Client: How does a binder grip a helical surface where greasy side chains lie among charged ones, beside a polar loop? My target is ribosomal protein uL22 from Syntrophus aciditrophicus, and my binder is a nanobody.

Target: MEAKATAKYIRISPQKARLVVDLIRGKKVDDAREILNYSRKRSGQIVGKVLKSAFANAVQNPNIDEKILFVKEIFVDQGPSMKRWRARAQGRAASIKKRMSHITVILDEK

Starting nanobody: DVQLQESGGGLVQAGGSLRLSCAASGSSIRDYTVGWWRQAPGKEREFVARIGSYDIVVLADSVKGRFTISIDSAENTLALQMNRLKPEDTAVYYCFARNGVDYWGQGTQVTVSS

The two are predicted to dock like this:
């Protein structure tokens, strides 16, 4: 039985998010939670919230064995970019792209 | 392995309250998905409540708003607070723990008279 959660429009670059999601792919939920708790990074907190959401969806079935739930799939999609403009010396402006991410967690029983 | 022992059952008037306790030994209760099931005479065992990771609680619809489940990690116990009891809550209540394999207590009788 699969359970899924997606967080969209997260203000973190896909590259930063992927560093964290790669740490927990294939881990049991409780192990992944400990990994993310010790990360002490904002990206770890964000991914941790998505993991918690997927877990909450999974445990709606009263017969599920949550101790064998594991991160079957986890991935980051690139979301829309925001452009920001900074004034520069001599009157020129430069654009800075701020990327967003969509993070998906899929759990299953091992 | 874990051993489970229920206590706190008894006879109570409708509208009353009882608090069930389940003492775990042999392993930490936090290593398991834990909860309560109940079985009335002639019926199949039915889910009542469970609590697990993130302290996320799941309750059967028939007991929502009336029952509360909790863990005391220091005492290694699971509790079920049952309020506004009804005659249809009459059953043997079983503590259970699951981690790949199911473990059950021997049950405690709850009888709610009208």
């Amino acid at each position: 039985m699969e359970a899924k959660a997606t967080a969209k429009y997260i203000r973190i670059s896909p590259q930063k998010a992927r560093l964290v999601v790669d740490l927990i792919r294939g881990k049991k939920v409780d192990d992944a939670r400990e990994i993310l708790n010790y990360s002490r990074k904002r990206s770890g907190q964000i991914v941790g919230k998505v993991l918690k959401s997927a877990f909450a969806n999974a445990v709606q079935n009263p017969n599920i064995d949550e101790k064998i739930l594991f991160v079957k799939e986890i991935f980051v999609d690139q979301g829309p970019s925001m452009k920001r403009w900074r004034a520069r010396a001599q009157g020129r402006a430069a654009s800075i792209k701020k990327r967003m991410s969509h993070i998906t967690v899929i759990l299953d029983e091992k | 392995d874990v051993q489970l022992q229920e206590s706190g059952g008894g006879l109570v008037q409708a509208g009353g309250s009882l608090r069930l306790s389940c003492a775990a030994s042999g392993s930490s209760i936090r290593d398991y998905t834990v909860g309560w099931w109940r079985q009335a005479p002639g019926k199949e065992r039915e889910f009542v409540a469970r609590i697990g990771s993130y302290d996320i609680v799941v309750l059967a619809d028939s007991v929502k708003g009336r029952f509360t489940i909790s863990i005391d990690s220091a005492e290694n116990t699971l509790a079920l607070q049952m309020n506004r009891l009804k005659p249809e809550d009459t059953a043997v209540y079983y503590c259970f723990a699951r981690n790949g394999v199911d473990y059950w207590g021997q049950g405690t009788q709850v009888t709610v008279s009208s």

Consultant: It must cover the greasy part while giving buried polar groups a partner. All structures and binding changes here are computed, with none measured in the lab. Numbering runs sequentially along each chain, without an antibody scheme.

At the start, the nanobody's CDR2 lies across the target's helical F55, A56 and V59, while CDR1 and CDR3 meet the loop running from P62 to K67. Each mutant is built on the best design so far, which we call the reference.

Client: Does T33K+R50P count as stronger, weaker or unchanged?

Consultant: Much weaker, by prediction. The binder's T33, in CDR1, rests against target E66. Its R50, in CDR2, forms a salt bridge with E66 and a hydrogen bond to the V59 backbone. The mutant has no reliable pose. Proline cannot make those bonds and may distort the strand, but the two changes cannot be separated.

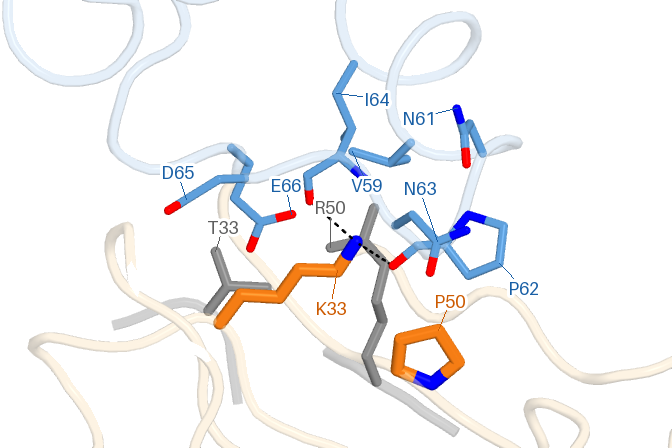
T33K+R50P near target V59, P62 and E66, with old side chains gray, new ones orange and target residues blue. Dashes in these pictures mark polar contacts in a single prediction; the text goes by what most predictions agree on, which may be fewer bonds.

Client: Would Y54N impair recognition?

Consultant: Yes, it is predicted to. The binder's Y54, in CDR2, lies against target R33, K52 and F55. With asparagine the pose becomes uncertain, probably because a small amide cannot replace a ring's broad nonpolar face.

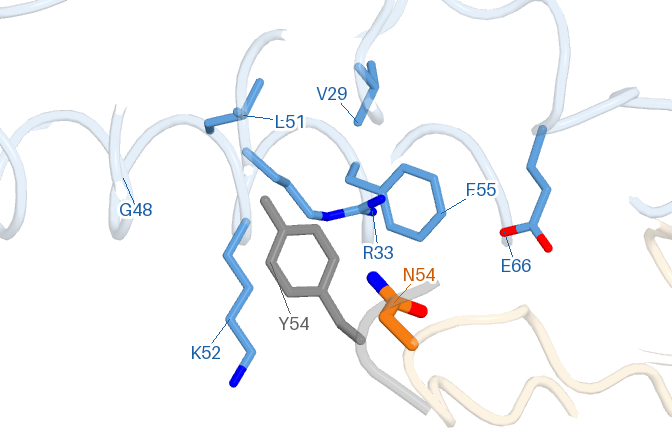
Y54N with target R33, K52 and F55.

Client: Is D31E+Y32N stronger or weaker than the reference?

Consultant: Neither; it is modelled about on par. Both CDR1 positions only graze target K67, before and after, so there seems little to gain or lose.

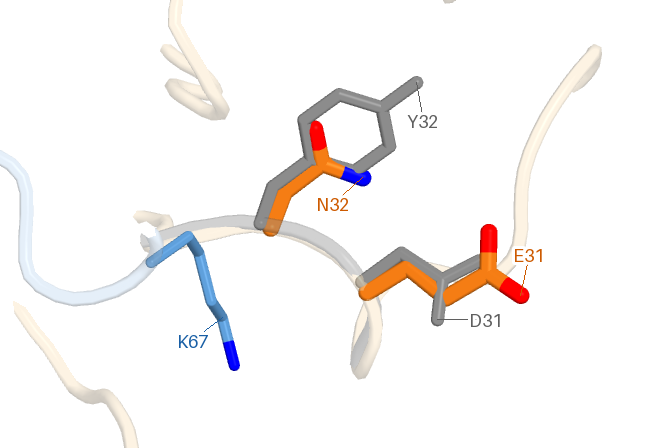
D31E+Y32N beside target K67.

Client: Where does D31R fall: stronger, weaker or no change?

Consultant: Stronger in the prediction, and it becomes the reference. Like the aspartate, the arginine only brushes target K67. New hydrogen bonds appear elsewhere, from binder T33 to target E66 and binder S53 to target K67, so the benefit may be indirect.

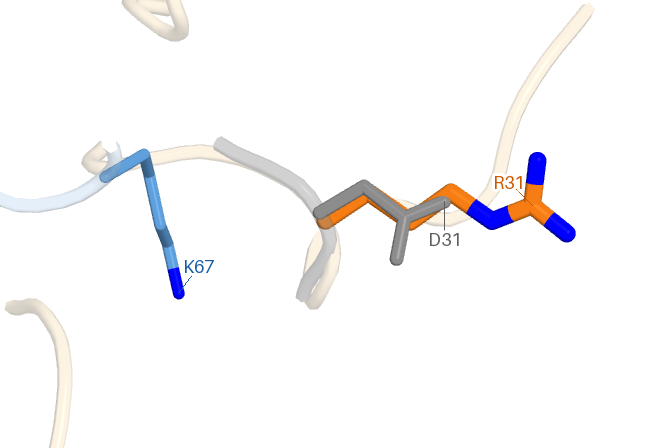
D31R beside target K67.

Client: Is it true that Y54N+I56Y would hurt recognition?

Consultant: True, as modelled. Binder N54 keeps only a glancing contact with target R33. Nearby in CDR2, Y56 still covers target F55 and A56 but exchanges K52 for V59. Both newly gained hydrogen bonds disappear. Y54N is already unfavorable alone, and the new tyrosine does not rescue it.

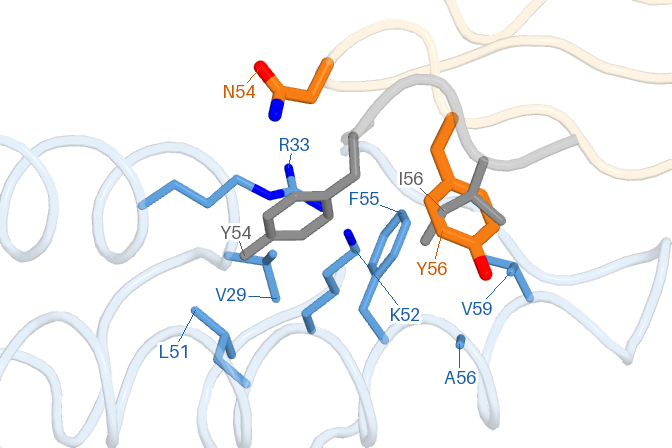
Y54N+I56Y with target R33, K52, F55, A56 and V59.

Client: How does R50L+Y54F compare with the reference?

Consultant: It is predicted to be far weaker, and cannot be placed with confidence. Leucine cannot reproduce binder R50's salt bridge to target E66 or its hydrogen bonds to the backbone of V59, N61, P62 and I64. Phenylalanine also lacks the hydroxyl of Y54. Either change could contribute.

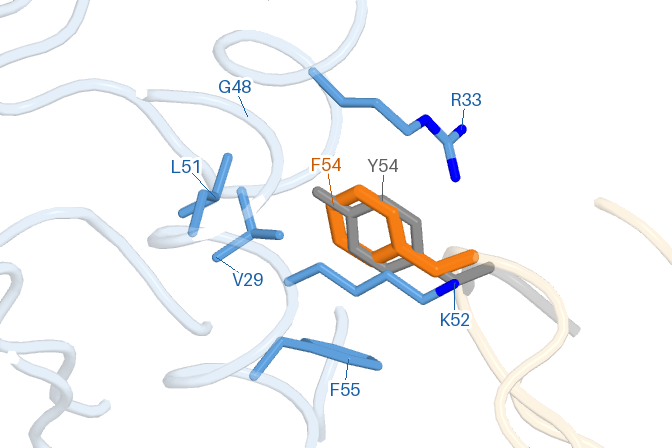
Y54F with target R33, K52 and F55.

Client: Which bin does R50N+Y54W go in?

Consultant: The stronger one, by prediction, making it the new reference. Binder W54 keeps the tyrosine's contacts with target R33, K52 and F55 and extends to V29 and L51. N50 gives up the arginine's bonds and just skims target P62, while binder S53 loses its bond to K67. The larger ring plausibly pays for those losses, though neither change is isolated. Evidently R50 is not indispensable.

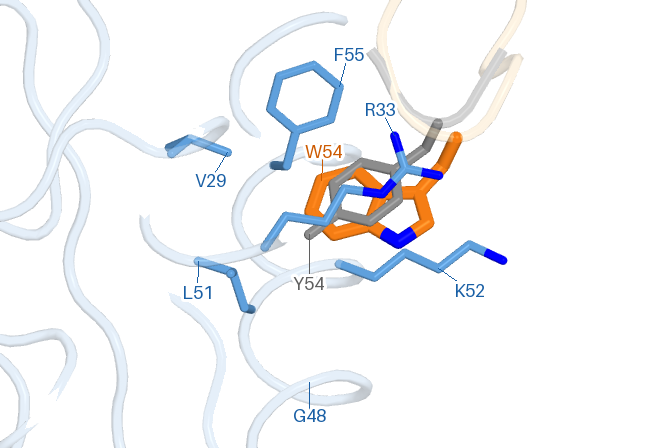
Y54W with target V29, R33, L51, K52 and F55.

Client: Would recognition suffer with N50Y+N99D?

Consultant: Yes, severely, according to the prediction. Binder Y50 now leans on target V59. In CDR3, N99 lies against target K67, whereas D99 hardly reaches K67 or D65. The ring may crowd the interface, or the new acid may repel D65; the pair leaves this unresolved.

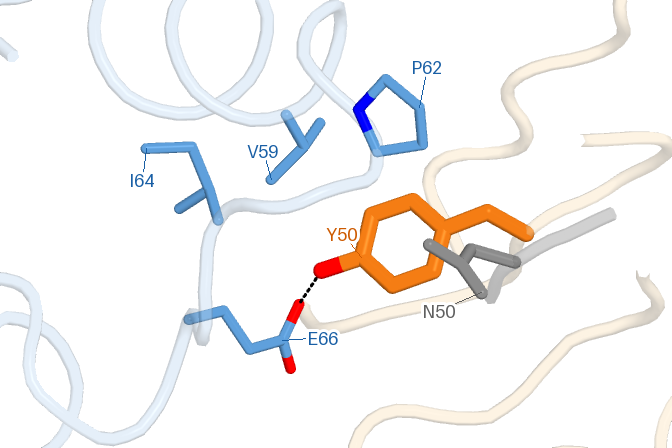
N50Y with target V59, P62 and E66.

Client: Is S53K+I56L a gain or a loss?

Consultant: A predicted loss. In CDR2, binder S53 hydrogen-bonds to target D30 and, through its backbone, to E66. Lysine forms salt bridges with both instead. Meanwhile L56 keeps target F55 and A56 but loses K52, and binder N99 leaves K67. Added salt bridges do not guarantee a better design, perhaps because burying charges has a cost.

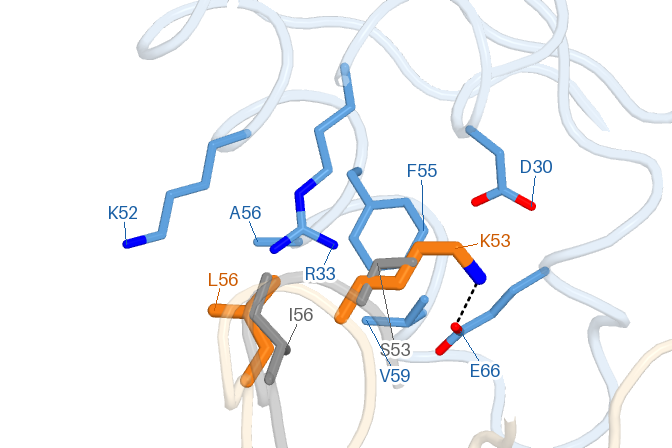
S53K+I56L with target D30, K52, F55, A56 and E66.

Client: Stronger, weaker or unchanged for W54F?

Consultant: Weaker, as computed. Phenylalanine touches the same target residues, V29, R33, L51, K52 and F55, so the contacts alone do not explain it. Presumably the larger indole fills that space more completely.

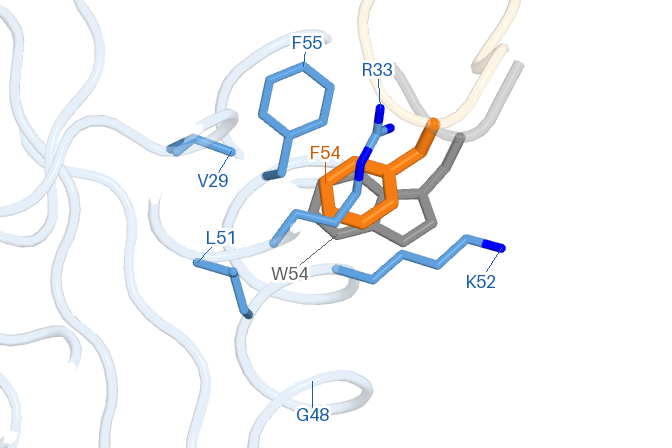
W54F with target V29, R33, L51, K52 and F55.

Client: Suppose I say Y32N impairs recognition. True?

Consultant: No, predicted recognition holds steady. Either side chain at binder position 32 only grazes target K67, suggesting the ring contributes little.

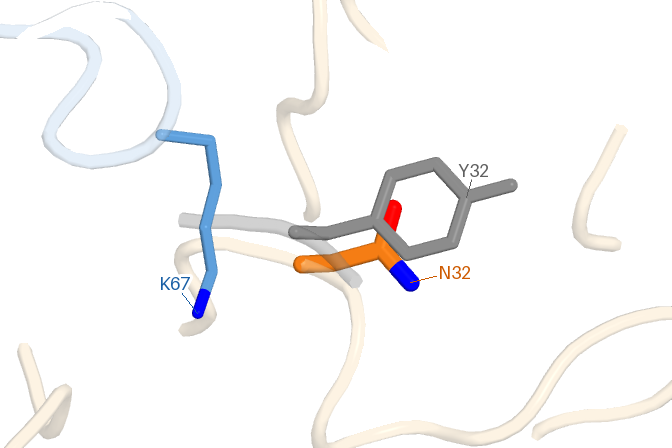
Y32N beside target K67.

Client: Does T33R bind more strongly or more weakly than the reference?

Consultant: More strongly, in the model, and it is carried forward. The binder's threonine contacts only target E66. Arginine forms a salt bridge with it and also lies against V59, although binder S53 loses its hydrogen bond to target D30. Arginine probably suits this border because it joins a hydrocarbon stem to a charged tip. It also restores the positive partner that E66 lost with R50N.

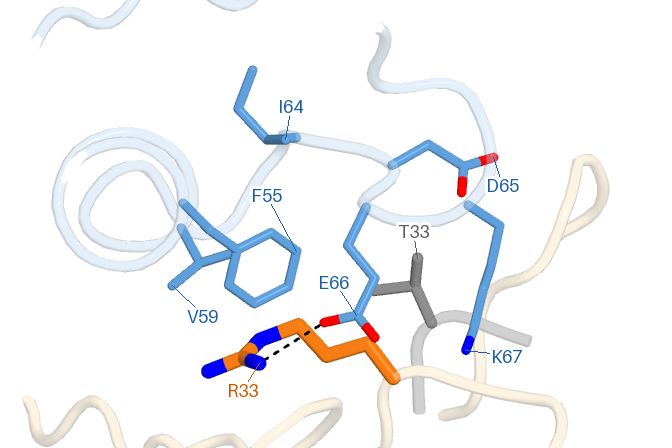
T33R with target F55, V59 and E66.

Client: How would you class W54F+N99Y?

Consultant: As much weaker, by prediction. Binder F54 keeps the tryptophan's neighbors, Y99 still meets target K67, and binder S53 regains its bond to target D30. These contacts do not account for the drop. W54F alone costs less on the previous reference, which hints that N99Y adds harm.

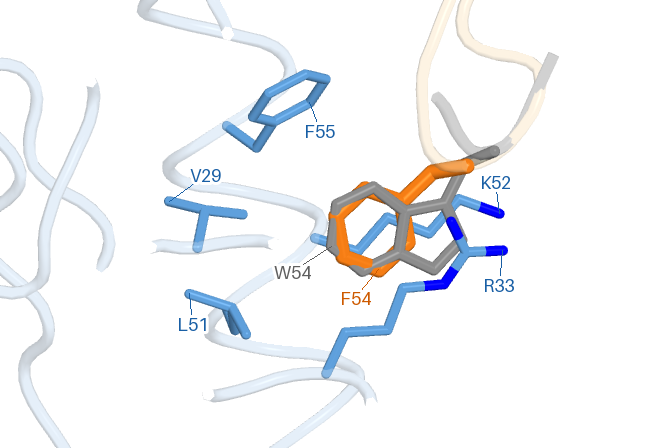
W54F with target V29, R33, L51, K52 and F55.

Client: Would G52Y damage recognition?

Consultant: Yes, the predicted damage is large. Binder G52, in CDR2, scarcely meets target E66, while tyrosine presses against F55, V59 and E66. Binder R33 and N50 gain hydrogen bonds to the target loop's backbone, but R33 leaves V59 and S53 loses its bonds to E66. The ring seems to wedge its neighbors out of place.

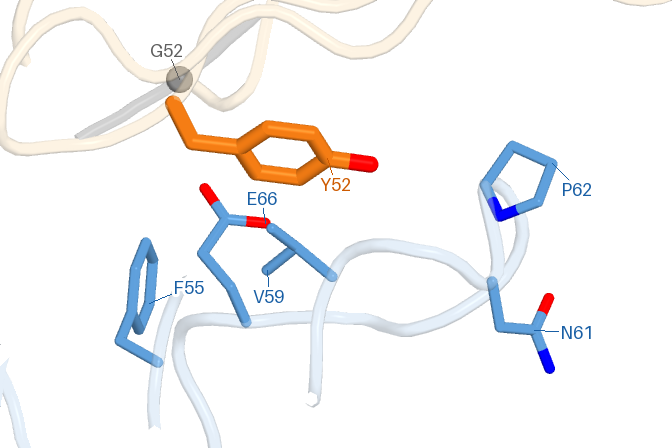
G52Y with target F55, V59 and E66.

Client: Is R33T+G52V stronger or weaker?

Consultant: Weaker, as modelled. Binder T33 hydrogen-bonds to target E66, but the salt bridge and its V59 contact are gone. Valine touches target F55, V59 and E66, and the binder's framework W37 gains contact with P62. Undoing the favorable T33R could explain the decline, so valine's own effect is unclear.

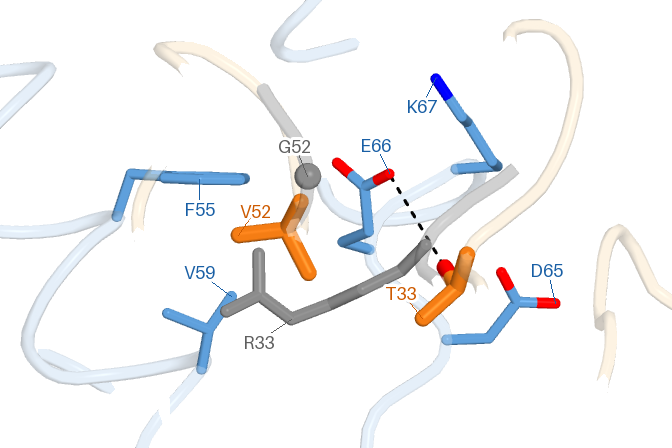
R33T+G52V with target F55, V59 and E66.

Client: Which category fits Y32M?

Consultant: No predicted change. Methionine brushes target K67 just as tyrosine does, and binder N99 loses its K67 contact without evident cost. Position 32 again looks tolerant.

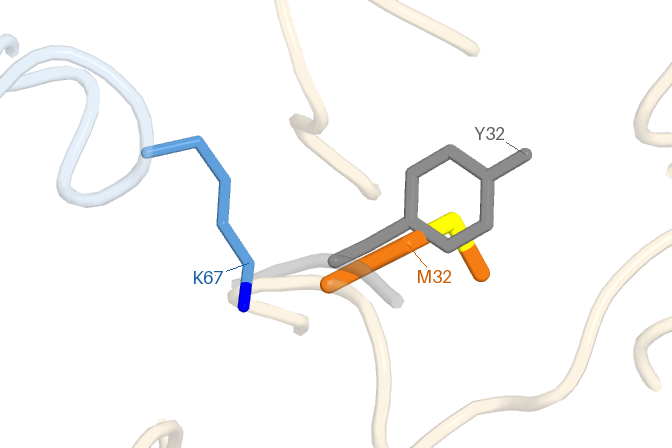
Y32M beside target K67.

Client: Is recognition impaired by N50H+G52T?

Consultant: No, it is expected to stay about level. Binder H50 hydrogen-bonds to the target's V59 backbone, and T52 meets F55 and V59. Binder R33 gains bonds to the target loop's backbone and W54 gains one to D30. However, R33 leaves V59, and binder S53 loses its F55 contact and backbone bond to E66. Gains and losses appear to cancel, so the reference stays.

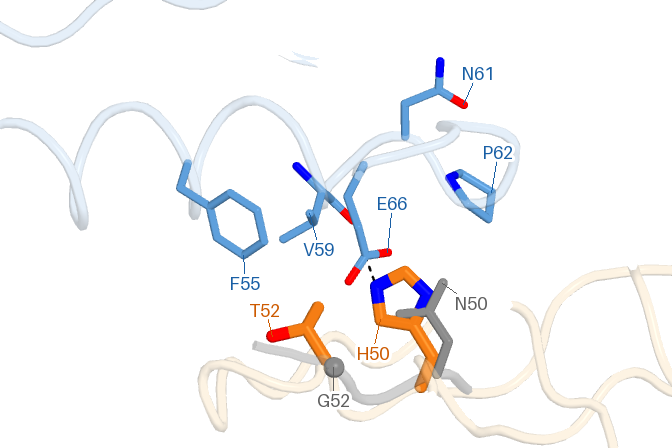
N50H+G52T with target F55, V59, P62 and E66.

Client: Which design comes out best overall?

Consultant: The one carrying D31R+T33R+R50N+Y54W. Its modelled interface is confident, and it is predicted to bind far better than the start.

Final nanobody: DVQLQESGGGLVQAGGSLRLSCAASGSSIRRYRVGWWRQAPGKEREFVANIGSWDIVVLADSVKGRFTISIDSAENTLALQMNRLKPEDTAVYYCFARNGVDYWGQGTQVTVSS

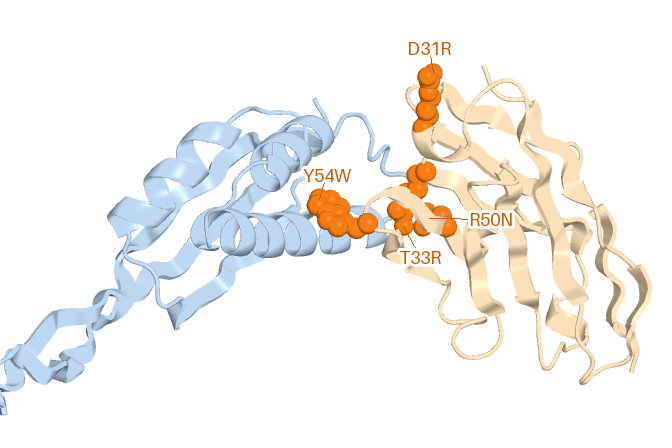
The whole final complex, with the target pale blue, the binder pale orange and side chains that differ from the start as orange spheres.

Client: So what does this target want from a binder?

Consultant: The predictions favor a large aromatic at binder position 54, preferably tryptophan, against target V29, R33, L51, K52 and F55. They also favor arginine at binder position 33, spanning target V59 and E66, and at 31, for less clear reasons.

Around these, the best design keeps nonpolar I56, V58 and framework F47 over the target's stretch from K52 to P62. Its small S53 bonds to target E66, while R98, N99 and G100 hold the loop at N63, D65 and K67. None of these is tested alone. Binder position 32 is permissive, and 50 can accommodate asparagine or histidine in the combinations tried.

The predictions argue against shrinking the ring at 54 or putting tyrosine at 52, although threonine there is tolerated alongside H50. Proline, leucine or tyrosine at 50, aspartate or tyrosine at 99, and lysine at 53 deserve caution, but each appears only in paired changes. Extra contacts seem to help only when they leave the neighboring interactions largely in place.